Reading an antibody interface on ribosomal protein eL30

The surface this antibody covers is made mostly of two helices and the loops that follow them, with exposed hydrophobic side chains among charged ones. It belongs to our target, the large ribosomal subunit protein eL30 from Thermoprotei.

Target sequence: MSSKTVSLDDEIRLLIKTGKVIIGAKRAVRALKIGKAKGVVIADKIPPWIEGDVLYYAKLGGVKVIRYGKTSYELGTTCGKPFPISTIAILDPGESRLLEEGE

The binder is an antibody Fv with a heavy chain (HC) and a light chain (LC). Starting sequences: VH: EVQLQESGPSLVKPSQTLSLTCSVTGVSVTSAQLNWIRKFPGNKFEYMGYINSGGSISYNPSLKSRISFTRDTSKNQFYLKLNSVTTEDTATYYCAIVLGGIWGAGTTVTVSS VL: DVVMTQSPVSLPVSLGDQASISCRSSQSLVDSDGFTLLHWFLQKPGQSPKLLIYKASTRESGVPDRFSGSGSGTDFTFKISRVEAEDLGVYFCFQILKTPFTFGGGTKLEIK

Numbering runs sequentially along each chain, not by an antibody scheme. Binder residues carry HC or LC, and unprefixed residues are the target's. None of these binders has been made or tested; structures and outcomes alike are computed. Each variant is built from, and compared with, the best design so far, which we call the reference.

Take HC A32V with LC F35E. The alanine grazes I34 and G35, while the phenylalanine rests on L55 and Y56. Would this pair be a gain or a loss for binding?

Prediction: a loss. The variant cannot be placed reliably on the target. A charged glutamate probably makes a poor substitute for a ring on hydrophobic surface, though the valine may contribute.

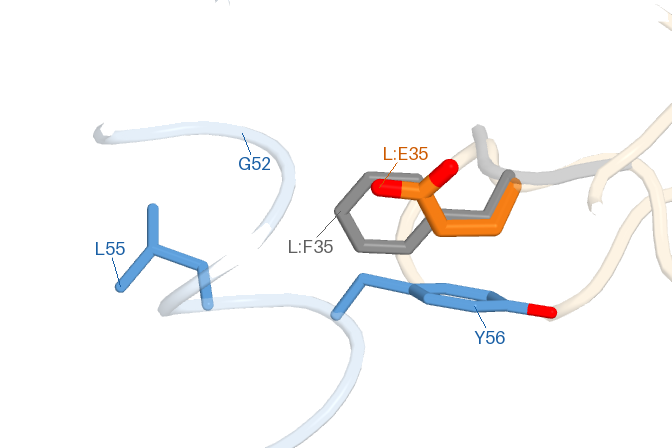
LC F35E, laid onto the reference pose, near G52, L55 and Y56, with the old side chain gray, the new one orange and target residues blue. Throughout, dashed lines are the polar contacts of just the one model drawn; the text goes by what most predictions agree on, which may be fewer bonds.

Next come HC A32M, at that same alanine, and LC L37M, whose leucine lies against Y56. How would you characterise the outcome?

Prediction: impaired binding. No dependable pose emerges. Methionine may be too long for the first site or too flexible for the second.

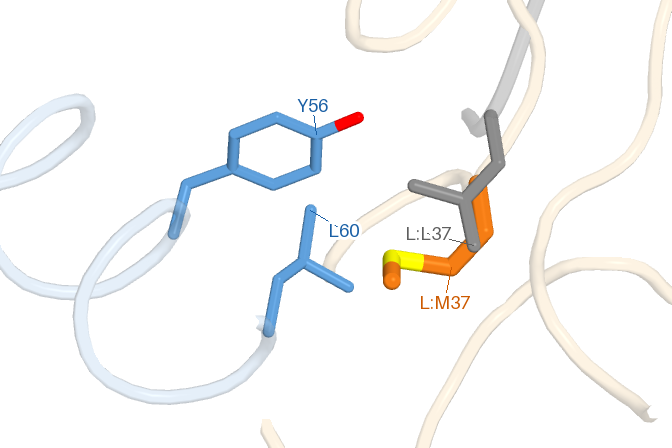
LC L37M near Y56 and L60.

HC I102V shortens a side chain that brushes R30 and I34, and LC D31N replaces an aspartate salt-bridged to K59. Does this reduce binding?

Prediction: yes, it reduces it. The pose becomes uncertain. Asparagine keeps aspartate's shape without its charge, so losing the attraction to K59 is a plausible cause.

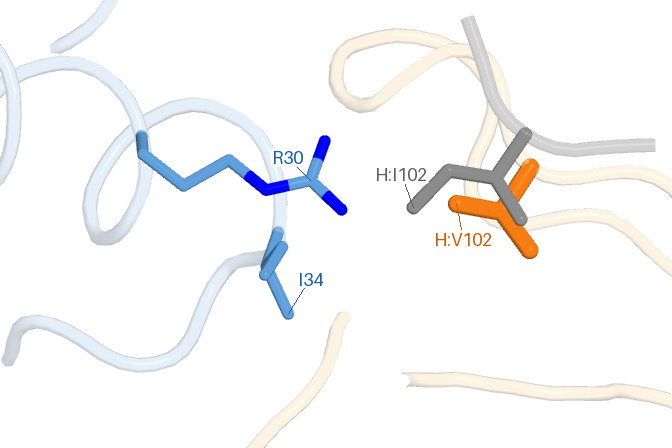
HC I102V near R30 and I34.

Now combine HC G101N, where glycine makes no lasting target contact, with LC L37F, at the leucine on Y56. What is the net effect?

Prediction: a large net gain in binding. LC F37 reaches both Y56 and L60, while HC I102 settles on I34 and LC F35 adds G52. HC N101 makes no lasting contact, so the broader hydrophobic coverage of the ring is the likelier explanation, though it is not isolated. Both replacements enter the reference.

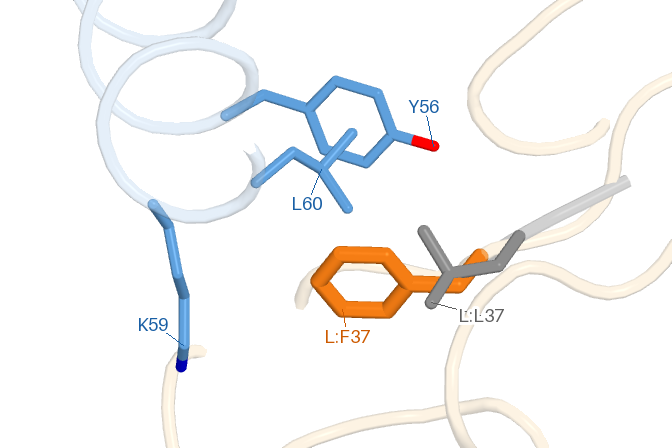
LC L37F near Y56, K59 and L60.

Consider HC A32V, beside I34 and G35, with HC G100P, whose glycine forms a backbone hydrogen bond with K33. Would you rate this positive, negative or null for affinity?

Prediction: strongly negative, most likely. There is no trustworthy pose. Proline lacks an amide hydrogen and restricts the backbone, either of which could upset that bond; the valine is also suspect.

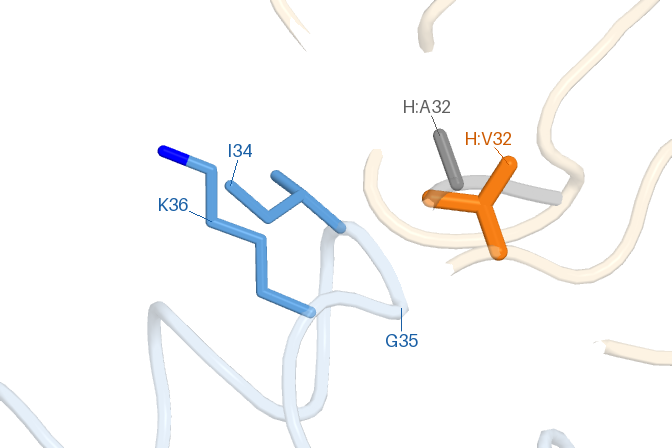
HC A32V near I34, G35 and K36.

HC S53F changes a serine with no stable target contact, and HC L99Q a leucine lying on K33 and L60. Is this variant a stronger or weaker binder?

Prediction: much weaker. HC F53 only skims G61 and G62, and HC Q99 keeps L60 but not K33. A polar amide may suit L60 poorly, while the new ring offers little in return.

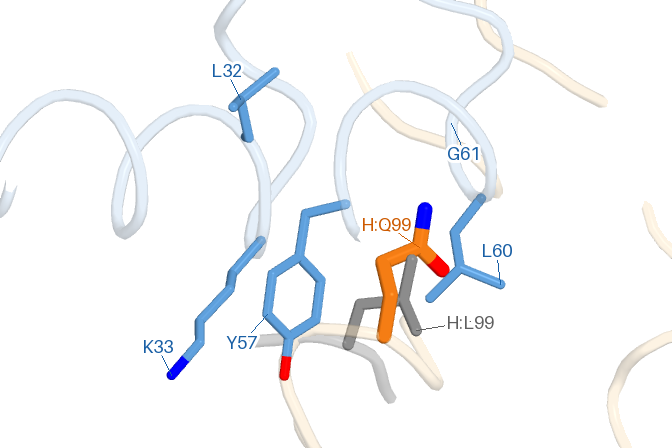
HC L99Q near L32, K33, Y57, L60 and G61.

Return to HC A32V with LC F35E on the present reference, where the alanine still grazes I34 and G35 and the ring covers G52, L55 and Y56. A gain or a loss?

Prediction: a large loss. Again the complex cannot be modelled with confidence. Having LC F37 next door apparently does not make up for this pair.

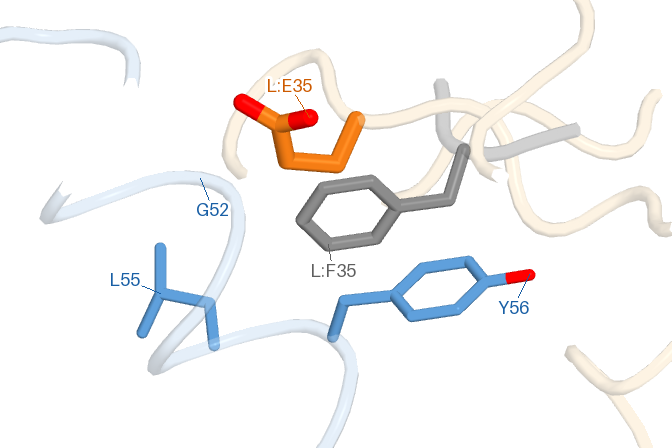
LC F35E near G52, L55 and Y56.

HC V98T alters a valine with no persistent target contact, and LC T36I a threonine just within reach of Y56. What happens to binding?

Prediction: improved binding. HC T98 still makes no steady contact, and LC I36 only brushes Y56. Elsewhere, HC S53 gains a hydrogen bond to the G35 backbone and HC I102 leaves I34. The replaced residues' contacts do not explain the gain, which may come through loop shape. Both are carried forward.

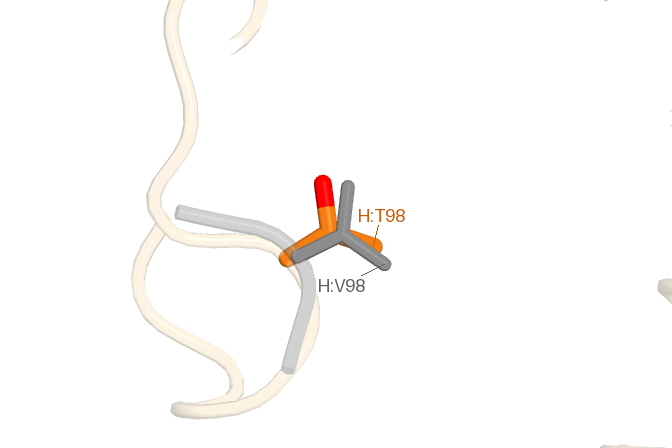
HC V98T, with no target residue close enough to draw.

Try HC L99I, at the leucine on K33 and L60, with LC F35L, at the ring on G52, L55 and Y56. Do these replacements reduce binding?

Prediction: yes, greatly. LC L35 keeps all three neighbours and HC I99 keeps only L60. The binder shifts, picking up contacts at I34, K36 and K38 but losing hydrogen bonds to I34 and G35 and the LC D33 salt bridge to K59. A leucine may touch the same residues as a ring without fitting them as well.

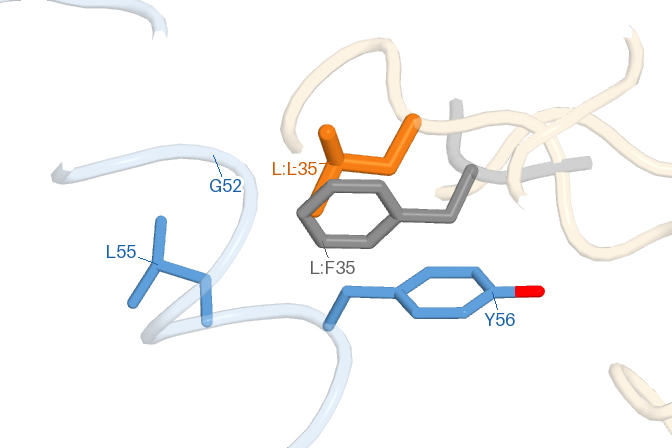
LC F35L near G52, L55 and Y56.

LC I36T and LC F37L restore two starting residues. The isoleucine skims Y56, and the phenylalanine now spans Y56, K59 and L60. What is the net effect?

Prediction: a large net loss in binding. The placement is unreliable. Since HC T98 and HC N101 remain, the earlier gains seem to depend on at least one of these LC residues.

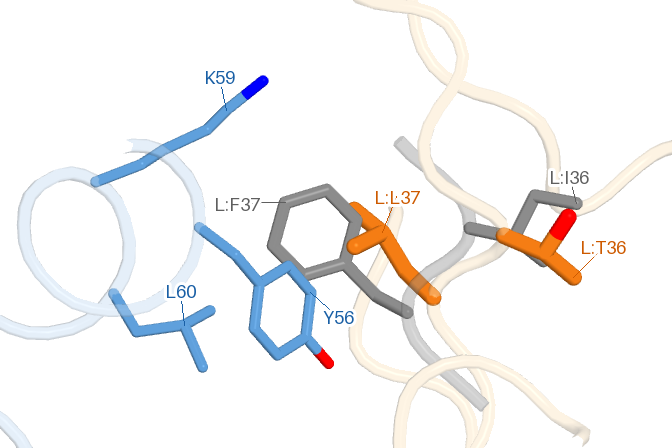
LC F37L and LC I36T near Y56, K59 and L60.

HC S31D and HC A32V change neighbours that lightly touch I34 and G35, the serine also reaching K36. Positive, negative or null for affinity?

Prediction: strongly negative, most likely. HC D31 forms a salt bridge with K38, and HC V32 presses on I34 and G35. But the backbone hydrogen bond between HC Q33 and I34 disappears, as does the bond from HC S53 to G35. Added bulk may hold this target loop away, at a cost the new contacts do not repay.

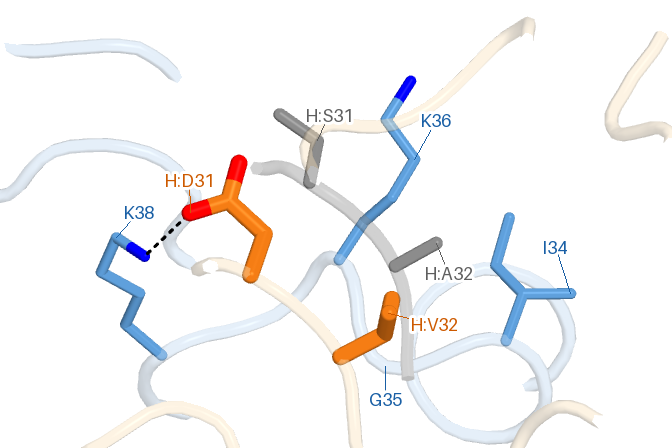
HC S31D and HC A32V near I34, G35, K36 and K38.

LC F35W enlarges the ring on G52, L55 and Y56, while LC F37L removes the one on Y56, K59 and L60. Is the variant stronger or weaker?

Prediction: much weaker. No convincing pose is found. Extra bulk at one site apparently cannot replace a ring at the other, and tryptophan may itself fit badly.

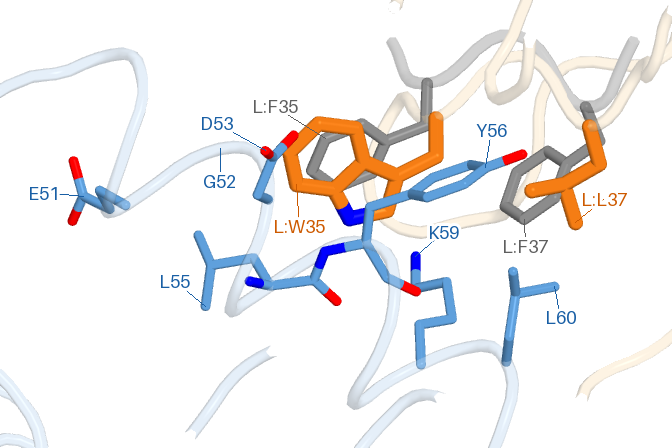
LC F35W and LC F37L, laid onto the reference pose, along the target stretch from E51 to L60.

Pair LC F37H, at the ring on Y56, K59 and L60, with LC I96F, whose isoleucine meets L60. Would that be a gain or a loss?

Prediction: a large loss. LC F96 reaches Y56 and L60, but LC H37 merely grazes K59. The binder shifts and gives up its hydrogen bonds to I34 and G35. Histidine is probably too small and polar to stand in for phenylalanine.

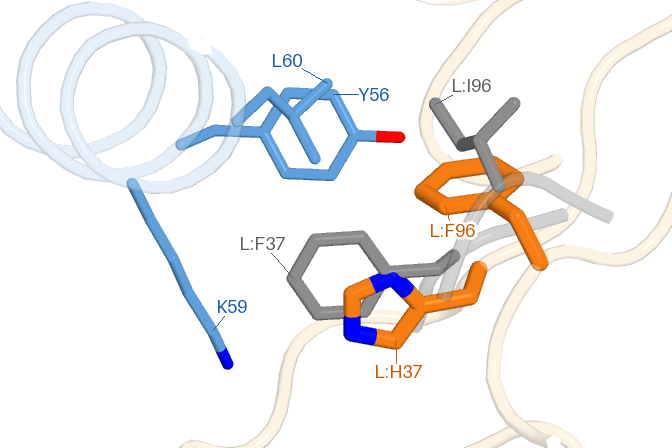
LC F37H and LC I96F near Y56, K59 and L60.

Now put LC F37H, replacing that same ring, with HC S31D, at the serine bordering I34, G35 and K36. How would you describe the outcome?

Prediction: impaired binding. In a shifted pose, HC D31 pairs with K38 and LC H37 packs only against Y56. The salt bridge does not appear to offset the narrower coverage of the helix.

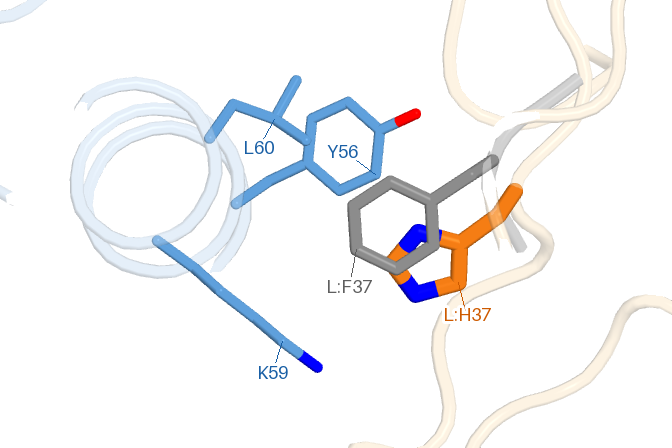
LC F37H near Y56, K59 and L60.

LC F35L replaces the ring over G52, L55 and Y56, and LC K55S a lysine that salt-bridges D53 and leans on Y56. Does binding fall?

Prediction: yes, sharply. The pose is left in doubt. Serine has neither lysine's charge nor its reach, so this pair probably loosens two holds on one helix.

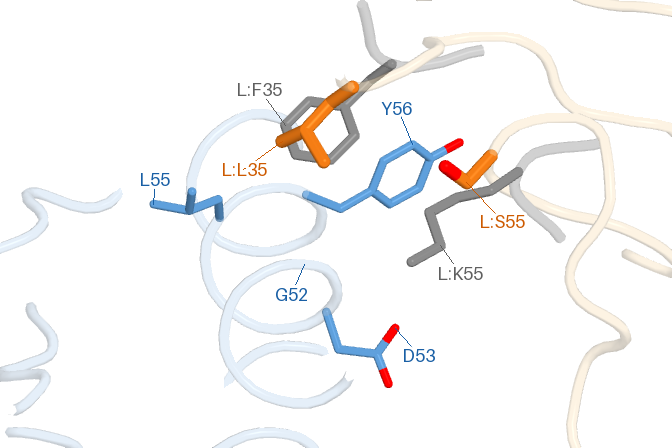
LC F35L and LC K55S near G52, D53, L55 and Y56.

HC I97E changes an isoleucine resting on I34, and LC F37W the ring across Y56, K59 and L60. What is the net effect?

Prediction: a large net loss in binding. The variant has no reliable placement. A carboxylate against I34 is likely costly, and tryptophan may crowd the helix; we cannot separate the two.

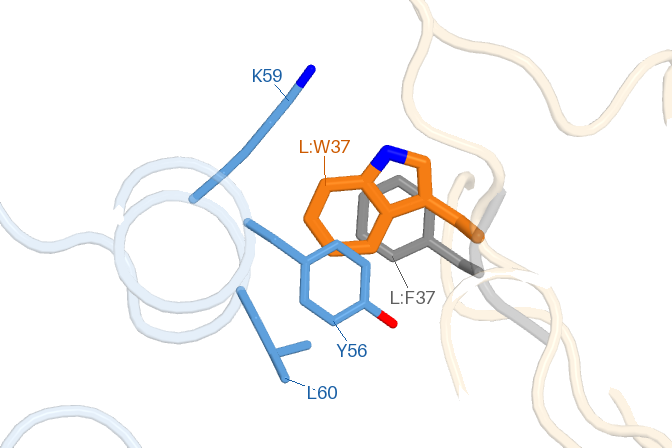
LC F37W near Y56, K59 and L60.

Take HC S31T, at the serine skimming I34, G35 and K36, with HC L99Y, at the leucine on K33 and L60. How would you rate them for affinity?

Prediction: positive, most likely. HC T31 hydrogen-bonds to the G35 backbone and packs against K38, while HC Y99 lies on L60. The binder shifts, losing the HC Q33 and HC S53 hydrogen bonds, but HC T98 now bonds to the K33 backbone, HC V2 meets I34 and HC V27 meets K36. Shifts have also accompanied losses, so the difference may be that fresh bonds to this loop replace the old ones while both LC rings are kept. Both replacements join the reference.

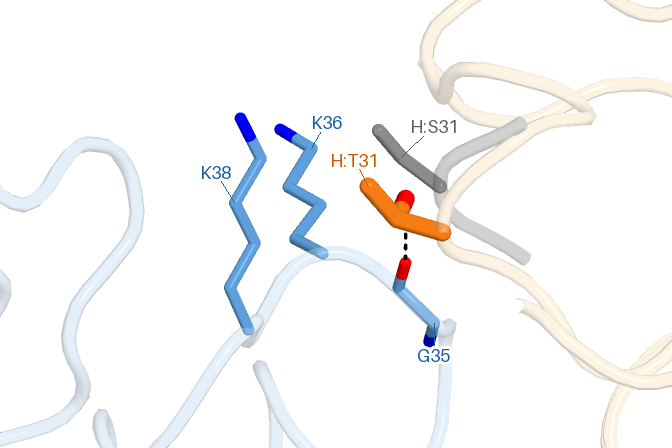
HC S31T near G35, K36 and K38, with the earlier binder laid onto the new pose.

HC I102V trims an isoleucine now packed on I34, and LC D33T replaces an aspartate salt-bridged to K59. Is this a stronger or weaker binder?

Prediction: neither, about on par with the reference, which stays unchanged. HC V102 still reaches I34, LC T33 has no lasting contact, and HC N101 gains packing on Y57. Perhaps LC D31 is partner enough for K59. That would also point to LC D31N as the cause of the earlier loss involving HC I102V, although the reference differed then.

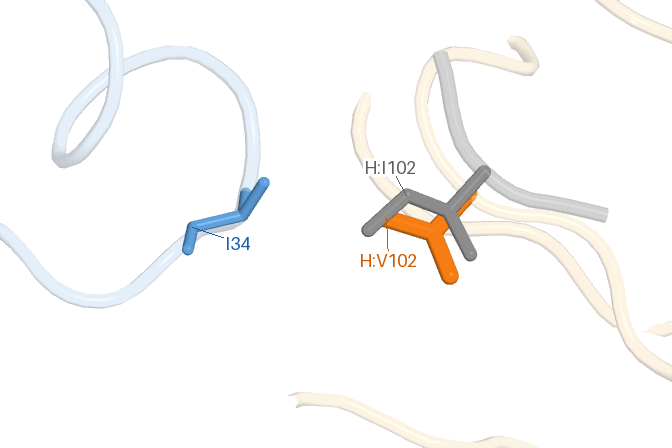
HC I102V beside I34.

The best design overall carries HC S31T, V98T, L99Y and G101N with LC T36I and L37F. It is predicted to bind far better than the start, with a confidently modelled interface.

Final sequences: VH: EVQLQESGPSLVKPSQTLSLTCSVTGVSVTTAQLNWIRKFPGNKFEYMGYINSGGSISYNPSLKSRISFTRDTSKNQFYLKLNSVTTEDTATYYCAITYGNIWGAGTTVTVSS VL: DVVMTQSPVSLPVSLGDQASISCRSSQSLVDSDGFIFLHWFLQKPGQSPKLLIYKASTRESGVPDRFSGSGSGTDFTFKISRVEAEDLGVYFCFQILKTPFTFGGGTKLEIK

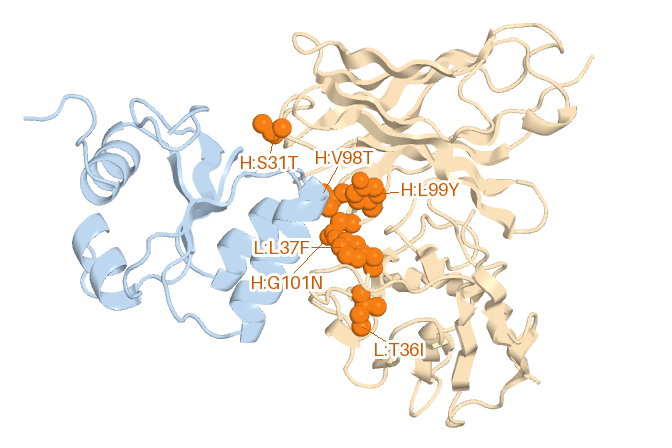
The final complex, with the target pale blue, the binder pale orange and side chains that differ from the start as orange spheres.

What, then, does this target want? Remembering that every replacement came in a pair, the predictions favor phenylalanines at LC 35 and LC 37, covering the helix face from G52 to L60. Around Y56 and L60 they are supported by LC H39, LC Y54, LC I96 and HC Y99. Complementary charges border this patch: LC K55 for D53, LC E60 for K33 and LC D31 for K59, with LC D33 seemingly more dispensable.

On the other side, the predictions favor aliphatic side chains around I34, at HC 2, 97 and 102, and small polar ones for hydrogen bonds: HC T31 and HC T98 to the target's backbone, and HC N101 to Y57. They argue against enlarging HC A32, putting proline at HC 100, placing carboxylates on hydrophobic surface, or exchanging either LC phenylalanine for the smaller, larger or more polar residues tried here.